User: The target is a SirA-like protein from unclassified Candidatus Margulisiibacteriota.

Target sequence: MVKKEMDCRGLKCPQPLLKVTIEATKMSPGDVLVVRADCHTFETDLRGWAQKMNKVIQEFRNEGTYKTAVIQF

Starting antibody Fv, with heavy (HC) and light (LC) chains each numbered sequentially: VH: EVQLVESGGGVVQPGGSLRLSCAASGFTFSDHEMHWVRQAPGKGLEWVSVIAISGDTAYYADSVKGRFSISRDDSKNSLYLQMNSLRTEDTALYYCAKLPPFSSDDDENDEREEAVWGQGTTVTVSS VL: QSVLTQPPSASGTPGQRVTISCSGSSSNIGEYDVNWYQQLPGTAPKLLIYSNNKRASGVPDRFSGSKSGTSASLAISGLQSEDEADYYCAAYDSSNKIVFGGGTKLTVL

Backbone model:
Amino acid sequence: MVKKEMDCRGLKCPQPLLKVTIEATKMSPGDVLVVRADCHTFETDLRGWAQKMNKVIQEFRNEGTYKTAVIQF
Amino acid sequence: EVQLVESGGGVVQPGGSLRLSCAASGFTFSDHEMHWVRQAPGKGLEWVSVIAISGDTAYYADSVKGRFSISRDDSKNSLYLQMNSLRTEDTALYYCAKLPPFSSDDDENDEREEAVWGQGTTVTVSS
Amino acid sequence: QSVLTQPPSASGTPGQRVTISCSGSSSNIGEYDVNWYQQLPGTAPKLLIYSNNKRASGVPDRFSGSKSGTSASLAISGLQSEDEADYYCAAYDSSNKIVFGGGTKLTVL
């Protein structure tokens, strides 16, 4: 089990999702990816991707102006 | 030296508009969310608005939503507040602020642990 | 009416310990960190406490913060005349707002 963190705060949407899609190609079953992002459509983008790719989002934390997503592989 | 300097305040009639500016120096402005906080004469602090690091997300107090617009220009290290449809209850000293995060999430950026407040710019809405 | 409730005033004599409470809800203090600010007369606010209980740079050890459930507390031990000021708690609320308490005017007798 590997836990990786990505800080995408400051990036314009859809760039945080793009980074997630690239990192996902390197993840193995059981791995966890933690992503921080503050652009407006990040949650909608990520939930759409997770549904399409059959990935589990364990948590979306509202941290203020940014959100933290925890993705289970 | 770490500094925030507000400008653009003045006297305006109800229904009028003002644009506040805030010039930042001495810290990496583009790494921080930025806030406007106001204080009416003899009253407490009232948060007005915040803009995210990306500039893509902003939130507003209910009392100003739809009338005020926050923006940032990272190339000029500057924060702005466009205030439209001003009301007498908007009369206050307006502070530009960098505030520490309100999240328990462990963030590695030590500069975010510090607060920076300007001295404020006065807005008076009076007939 | 403030979302975070503070007593409007507090007082003590030099050397005493004074506490200032800040009551919120599960949507703010219950979920997010509390910061505390001091405002001396005629000046901008100054950060005292961040992350519930961490002192900002240059803040004396006699200032301390704590949080339990949906409430937070600022304690000032060894009260000094220079501590006479207004004190504000602040937190994020899940309604996408930063909320300040109404402020507590501390008088040193």
């Amino acid at each position: 089990m590997v836990k990786k963190e990505m800080d995408c705060r400051g990036l314009k949407c859809p760039q945080p999702l793009l980074k997630v899609t690239i990192e996902a190609t390197k993840m193995s079953p059981g791995d966890v990816l933690v992503v921080r992002a503050d652009c407006h459509t990040f949650e909608t983008d990520l939930r759409g991707w997770a549904q399409k790719m059959n990935k589990v989002i364990q948590e979306f934390r509202n941290e203020g102006t940014y959100k933290t997503a925890v993705i289970q592989f | 030296e770490v500094q925030l300097v507000e400008s653009g305040g003045g006297v305006v009639q109800p229904g009028g508009s003002l644009r506040l500016s805030c010039a930042a120096s001495g810290f990496t402005f583009s790494d921080h969310e930025m806030h406007w906080v106001r204080q009416a004469p003899g009253k407490g602090l009232e948060w007005v608005s915040v803009i995210a690091i990306s500039g893509d997300t902003a939130y507003y107090a209910d009392s100003v939503k739809g009338r005020f617009s926050i923006s940032r220009d990272d190339s000029k290290n500057s924060l702005y507040l466009q205030m439209n449809s001003l009301r007498t209850e908007d009369t206050a000293l307006y502070y530009c602020a960098k505030l520490p995060p309100f999240s328990s999430d462990d963030d590695e950026n030590d500069e975010r642990e510090e607060a920076v407040w300007g001295q404020g710019t006065t807005v008076t809405v009076s007939s | 009416q403030s979302v975070l409730t503070q007593p409007p005033s507090a007082s003590g004599t030099p050397g005493q310990r004074v506490t200032i409470s800040c009551s919120g809800s599960s949507s703010n203090i219950g979920e997010y960190d509390v910061n505390w600010y001091q405002q001396l007369p005629g000046t901008a606010p100054k950060l005292l406490i961040y992350s519930n209980n961490k002192r900002a740079s240059g803040v004396p050890d006699r200032f301390s913060g704590s949080k339990s459930g949906t409430s937070a507390s600022l304690a000032i031990s060894g009260l000094q005349s220079e501590d006479e000021a207004d004190y504000y708690c602040a937190a994020y609320d899940s309604s996408n707002k930063i909320v300040f308490g109404g402020g507590t005017k501390l008088t040193v007798l």

Advisor: None of these binders has been made or tested, so every structure and binding effect here is a prediction.

User: Does the HC Ser54Gly variant show enhanced predicted affinity over the starting design?

Advisor: No, greatly diminished. In CDR-H2, Ser54 rests against target Gly10 and hydrogen bonds to target Asp38 and, through its backbone, Lys12. With glycine, the binder cannot be placed reliably. Losing the hydroxyl and loosening the loop may both contribute.

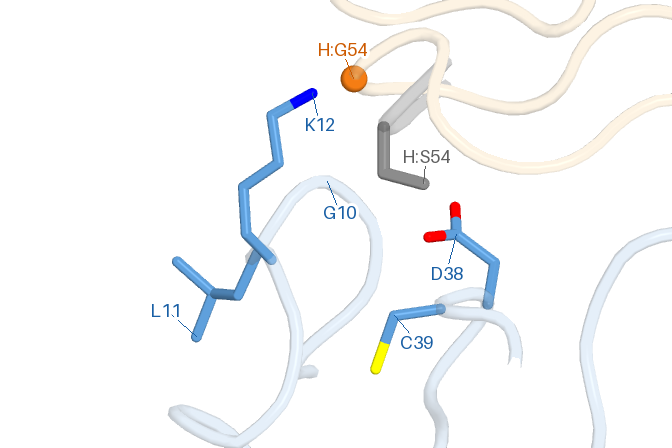
HC Ser54Gly, overlaid on the starting pose near target Gly10, Lys12 and Asp38, with the old side chain gray, the new residue orange and the target blue. Dashes in these pictures mark polar contacts in a single prediction; the description keeps to bonds found in a majority of the models.

User: Does HC Arg112Asp leave predicted binding unchanged?

Advisor: No, it goes down sharply. This CDR-H3 arginine lies near target Arg9, so reversing its charge might be expected to relieve repulsion. Yet the variant has no dependable binding mode, which the contacts do not explain.

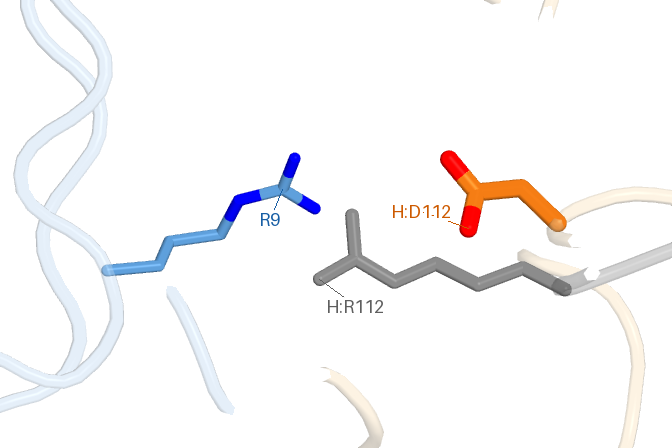
HC Arg112Asp, shown with target Arg9.

User: Up, down or flat: predicted binding after HC Tyr59Trp?

Advisor: Down. Tyr59 in CDR-H2 lies against target Thr65, and with tryptophan the docking becomes uncertain. The larger ring may fit poorly where HC Glu33 and Val50 already meet the same threonine.

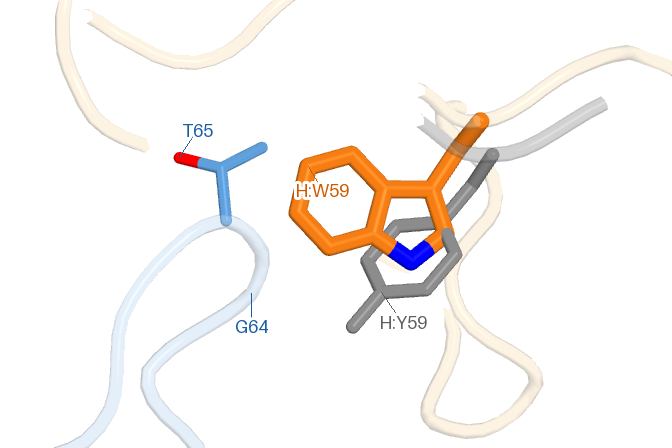
HC Tyr59Trp beside target Gly64 and Thr65.

User: Is HC Asp56Ser expected to make this a better binder?

Advisor: No, a much worse one. Asp56 in CDR-H2 sits against target Cys39, and no reliable complex emerges with serine. This suggests that the site needs the carboxylate or the reach of aspartate.

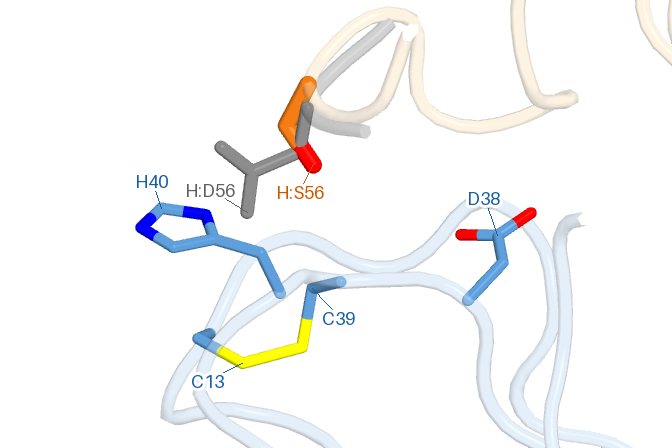
HC Asp56Ser near target Cys13, Asp38, Cys39 and His40.

User: Is modelled binding stronger or weaker with HC Asp56Ser and HC Asp107Asn together?

Advisor: Much weaker, again without a trustworthy placement. Besides altering the contact with target Cys39, this removes the charge behind a CDR-H3 salt bridge from Asp107 to target Arg9. Asp56Ser is damaging alone, so the effect of Asp107Asn is unknown.

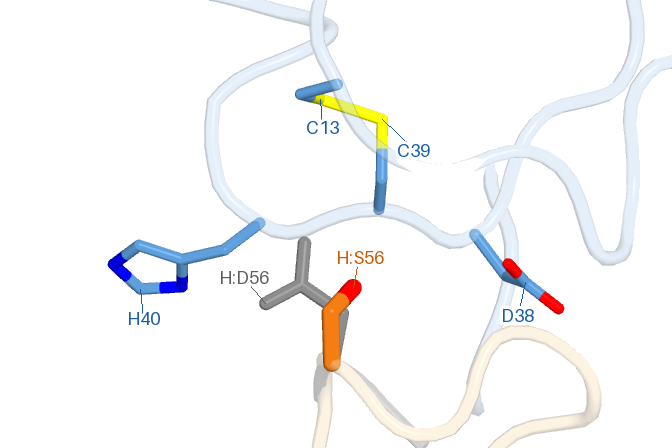
HC Asp56Ser in the double variant, with target Cys13, Asp38, Cys39 and His40.

User: Does LC Tyr92Trp enhance computed affinity over the starting design?

Advisor: Yes, it is enhanced, and this variant becomes the baseline. In CDR-L3, tyrosine touches target Gly64 and hydrogen bonds to its backbone. Tryptophan gives up that bond but covers both Gly64 and Thr65. Glycine leaves the backbone exposed, which plausibly suits a broad, flat ring. A salt bridge also appears between HC Arg112 and target Asp7.

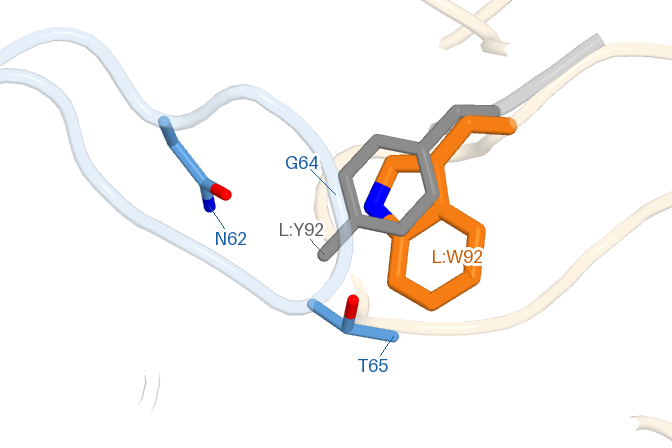
LC Tyr92Trp beside target Asn62, Gly64 and Thr65.

User: Do HC Arg112Asp and LC Asn96His together leave predicted binding unchanged?

Advisor: No, it drops steeply. Arg112 loses its salt bridge to target Asp7, and Asn96 in CDR-L3 its faint contact with target Asn62 and Gly64. Neither replacement holds on to the target. HC Phe102 reaches target Gly64, but HC Ser103 no longer nestles against target Glu63, and HC Asp105 lets go of target Tyr66. Arg112Asp is already harmful alone, so the histidine's share is unclear.

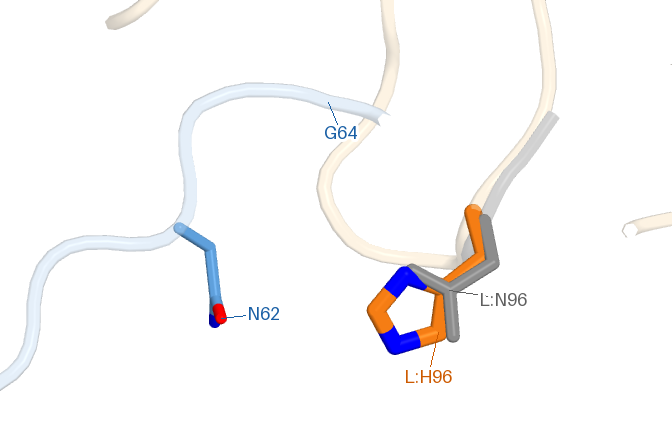
LC Asn96His in the double variant, with target Asn62 and Gly64.

User: Does modelled binding go up, go down or stay flat after LC Tyr32Thr?

Advisor: It goes down. Tyr32 in CDR-L1 hydrogen bonds to the backbone of target Asn62, while threonine, probably too short, makes no lasting contact. LC Asn96 gains a bond to that asparagine and HC Phe102 meets target Glu63 and Gly64. These apparently do not compensate, as HC Ser103 also loses packing with Glu63 and HC Asp105 parts from target Tyr66.

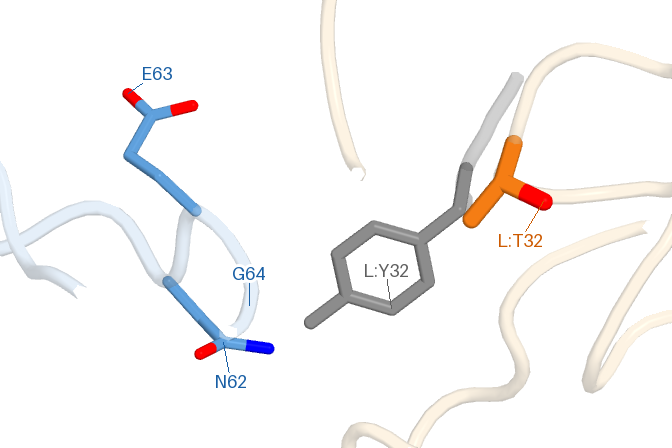
LC Tyr32Thr near target Asn62, Glu63 and Gly64.

User: Are HC Ala52Ile and HC Asp56Ser together predicted to make a better binder?

Advisor: No, a far worse one. In the baseline these CDR-H2 residues lie against target Asp38 and Cys39 respectively, and the variant finds no convincing position on the target. Isoleucine may crowd the loop, but the serine could explain the loss by itself.

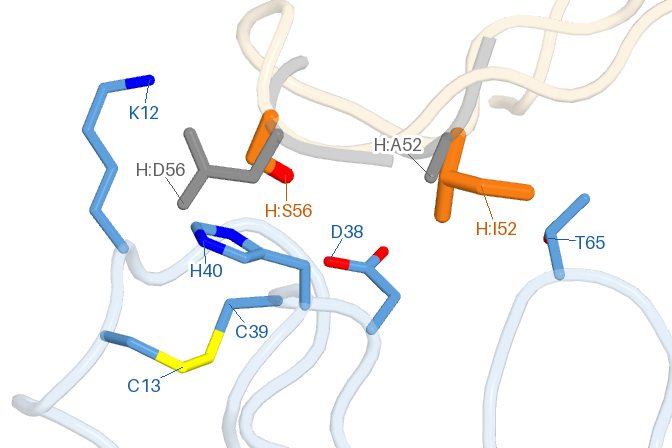
HC Ala52Ile and Asp56Ser, overlaid on the baseline pose near target Asp38, Cys39 and His40.

User: Which word fits the HC Glu33Lys variant's expected binding: stronger or weaker?

Advisor: Weaker, by a wide margin. Glu33 in CDR-H1 touches target Thr65 and hydrogen bonds to it, whereas the lysine variant cannot be docked with any certainty. A carboxylate can accept a bond from a threonine hydroxyl, and lysine's longer, positive side chain likely cannot fill that role.

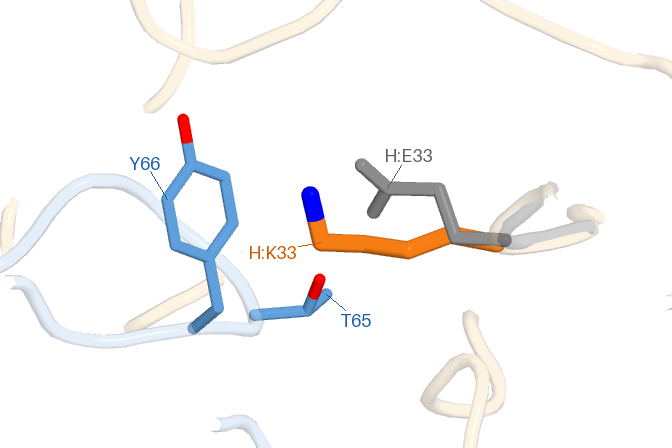
HC Glu33Lys, overlaid on the baseline pose near target Thr65 and Tyr66.

User: Does the HC Asp106Leu variant show enhanced predicted affinity over the baseline?

Advisor: Yes, enhanced, and the change is kept alongside LC Trp92. In the baseline this CDR-H3 aspartate has no persistent target contact. Leucine just grazes target Arg36, while the salt bridge from HC Arg112 to target Asp7 disappears. Shedding an unpaired charge near the interface may help, but so light a contact explains little.

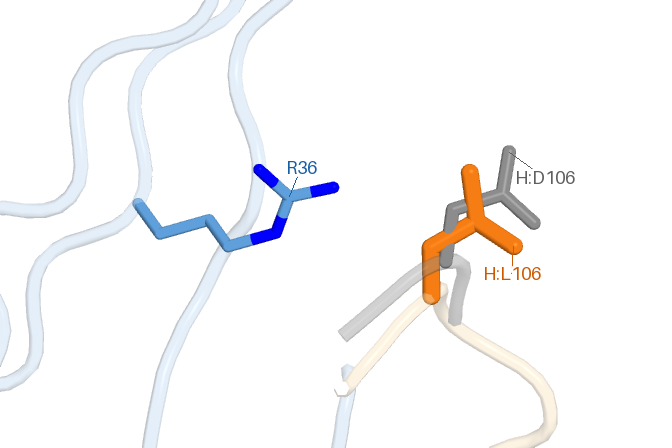
HC Asp106Leu beside target Arg36.

User: Is computed binding unchanged by HC Asp56Ser with HC Asp105Glu?

Advisor: No, it falls a long way. In this baseline Asp56 lies against target Cys39 and His40 and hydrogen bonds to His40 and the Cys13 backbone. Serine manages only a bond to the His40 backbone. In CDR-H3, Glu105 preserves the salt bridges to target Arg36 and Arg61 but loses the packing and hydrogen bond with target Tyr66. Both sites give something up, so the cost of glutamate cannot be separated.

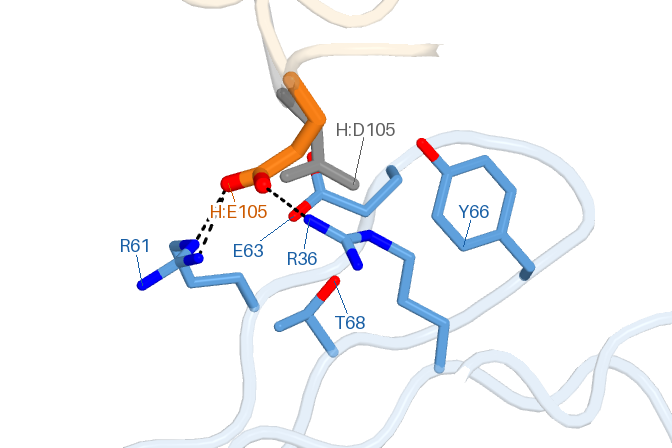
HC Asp105Glu in the double variant, with target Arg36, Arg61, Glu63 and Tyr66.

User: Up, down or flat: predicted binding after HC Ser54Phe and LC Tyr32Ser?

Advisor: Far down, with no settled arrangement of the complex. Phenylalanine puts a bulky ring where serine fits against target Gly10 and bonds to Asp38. The LC change removes the tyrosine that reaches the backbone of target Asn62. Other replacements at each position hurt on their own, so either could be responsible.

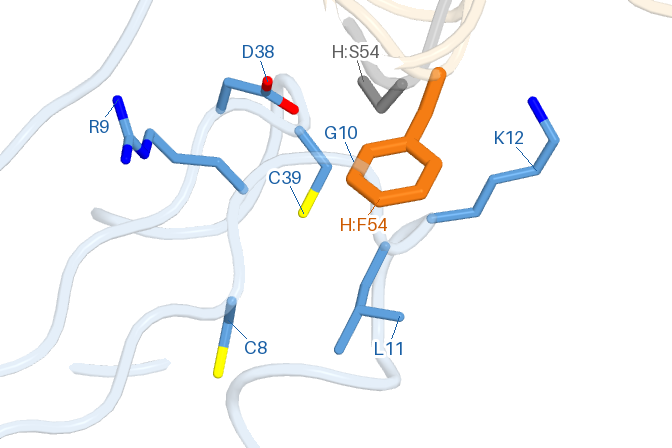
HC Ser54Phe in the double variant, overlaid on the baseline pose near target Gly10, Lys12 and Asp38.

User: Does LC Trp92His make this a better binder in the predictions?

Advisor: No, a much worse one. Histidine still lies against target Gly64, as tryptophan does, but elsewhere HC Asp56 loses its hydrogen bonds to target Cys13 and His40. The smaller, more polar ring may seat the whole binder less well, which would fit tryptophan also outdoing tyrosine here.

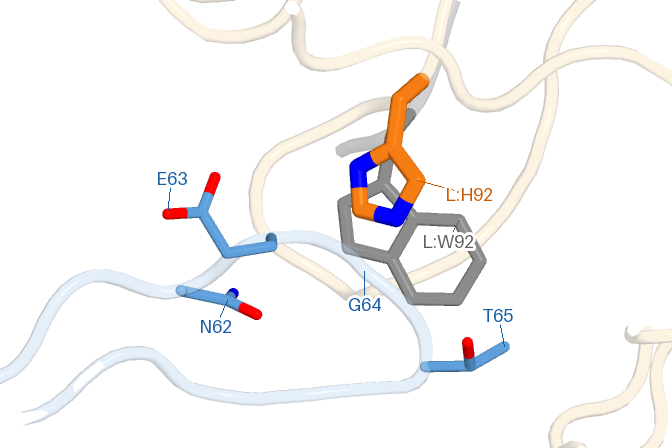
LC Trp92His beside target Asn62, Glu63, Gly64 and Thr65.

User: Is modelled binding stronger or weaker with HC Ala52Ile alone?

Advisor: Much weaker. Isoleucine keeps alanine's contact with target Asp38, but its neighbors suffer: HC Asp56 loses its hydrogen bonds to target His40, and HC Thr57 its bond to the Asp38 backbone. The branched side chain probably props CDR-H2 away from the surface.

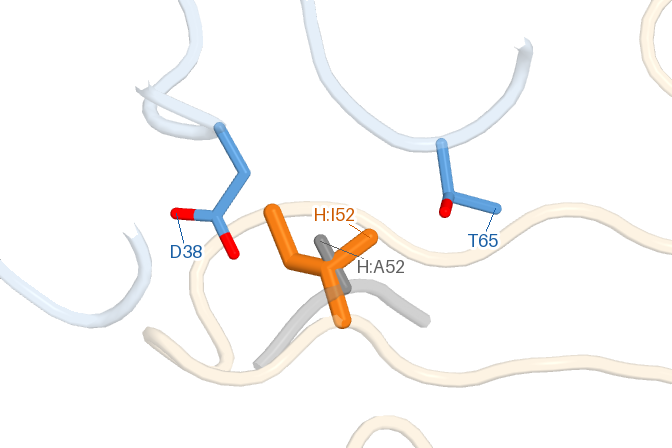
HC Ala52Ile near target Asp38 and Thr65.

User: Do HC Ile53Met and LC Ile98Val together enhance predicted affinity over the baseline?

Advisor: Yes, they do, and both join the baseline. In CDR-H2, Met53 keeps isoleucine's contact with target Gly10 and backbone hydrogen bond to target Asp38, and also reaches target Arg9. HC Tyr59 gains contact with target Thr65. LC position 98, in CDR-L3, stays off the target with either residue. Flexible methionine may lie well along the arginine, but neither change is tried alone, so the gain belongs to the pair.

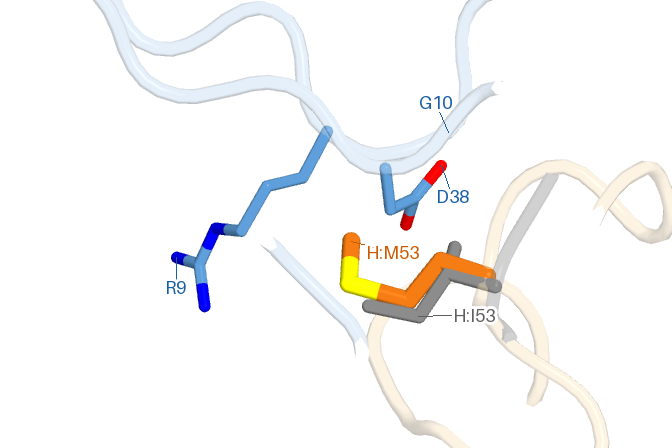
HC Ile53Met in the double variant, with target Arg9, Gly10 and Asp38.

User: Do HC Ser54Gln and HC Asp56Glu together leave expected binding unchanged?

Advisor: No, it goes down heavily. Gln54 only brushes target Gly10, without serine's bonds to Lys12 and Asp38. Glu56 leaves target Cys39 and His40 for Lys12. HC Met53 and Thr57 lose their bonds to target Asp38 and His40 respectively, although LC Tyr32 gains contact with target Glu63. Both replacements are polar but longer, so this snug site seems sensitive to length, whichever change matters more.

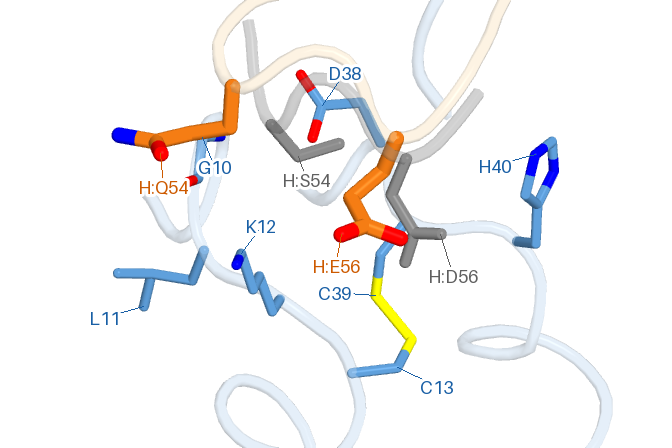
HC Ser54Gln and Asp56Glu near target Gly10, Lys12, Asp38, Cys39 and His40.

User: Which design comes out best overall?

Advisor: The one carrying HC Ile53Met, HC Asp106Leu, LC Tyr92Trp and LC Ile98Val. It is predicted to bind far better than the starting design, and its interface is modelled with confidence.

Final sequence: VH: EVQLVESGGGVVQPGGSLRLSCAASGFTFSDHEMHWVRQAPGKGLEWVSVIAMSGDTAYYADSVKGRFSISRDDSKNSLYLQMNSLRTEDTALYYCAKLPPFSSDLDENDEREEAVWGQGTTVTVSS VL: QSVLTQPPSASGTPGQRVTISCSGSSSNIGEYDVNWYQQLPGTAPKLLIYSNNKRASGVPDRFSGSKSGTSASLAISGLQSEDEADYYCAAWDSSNKVVFGGGTKLTVL

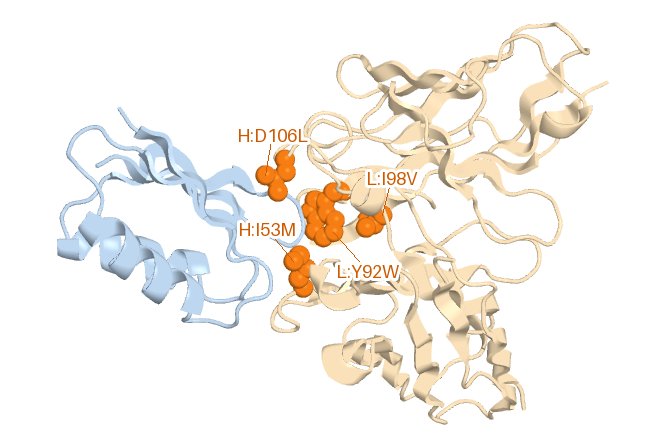
The whole final complex, with the target pale blue, the binder pale orange and the side chains that differ from the start as orange spheres.

User: What does this target want from a binder?

Advisor: The predictions favor a compact CDR-H2 fitted against target Gly10, Lys12 and Asp38 to His40. That means a small HC Ala52 and short hydrogen-bonding side chains at Ser54, Asp56 and Thr57, with room for methionine at 53 beside target Arg9.

Along target Asn62 to Thr65, they favor the long reach of LC Tyr32 and the broad ring of LC Trp92, with HC Glu33 bonding to Thr65 and HC Val50 and Tyr59 resting against it. In CDR-H3, Ser103 bonds to target Glu63, and acidic Asp105 pairs with target Arg36 and Arg61 while reaching Tyr66. Next to it, nonpolar Leu106 lies against Arg36 and is preferred to aspartate.

They disfavor extra bulk at HC 52 or 59, glycine at HC 54, serine at HC 56, longer side chains at 54 and 56 together, and small residues at LC 32 or 92. Charge reversal at HC Glu33 or Arg112 is also predicted to be costly, even though Arg112 sits near a like charge on the target.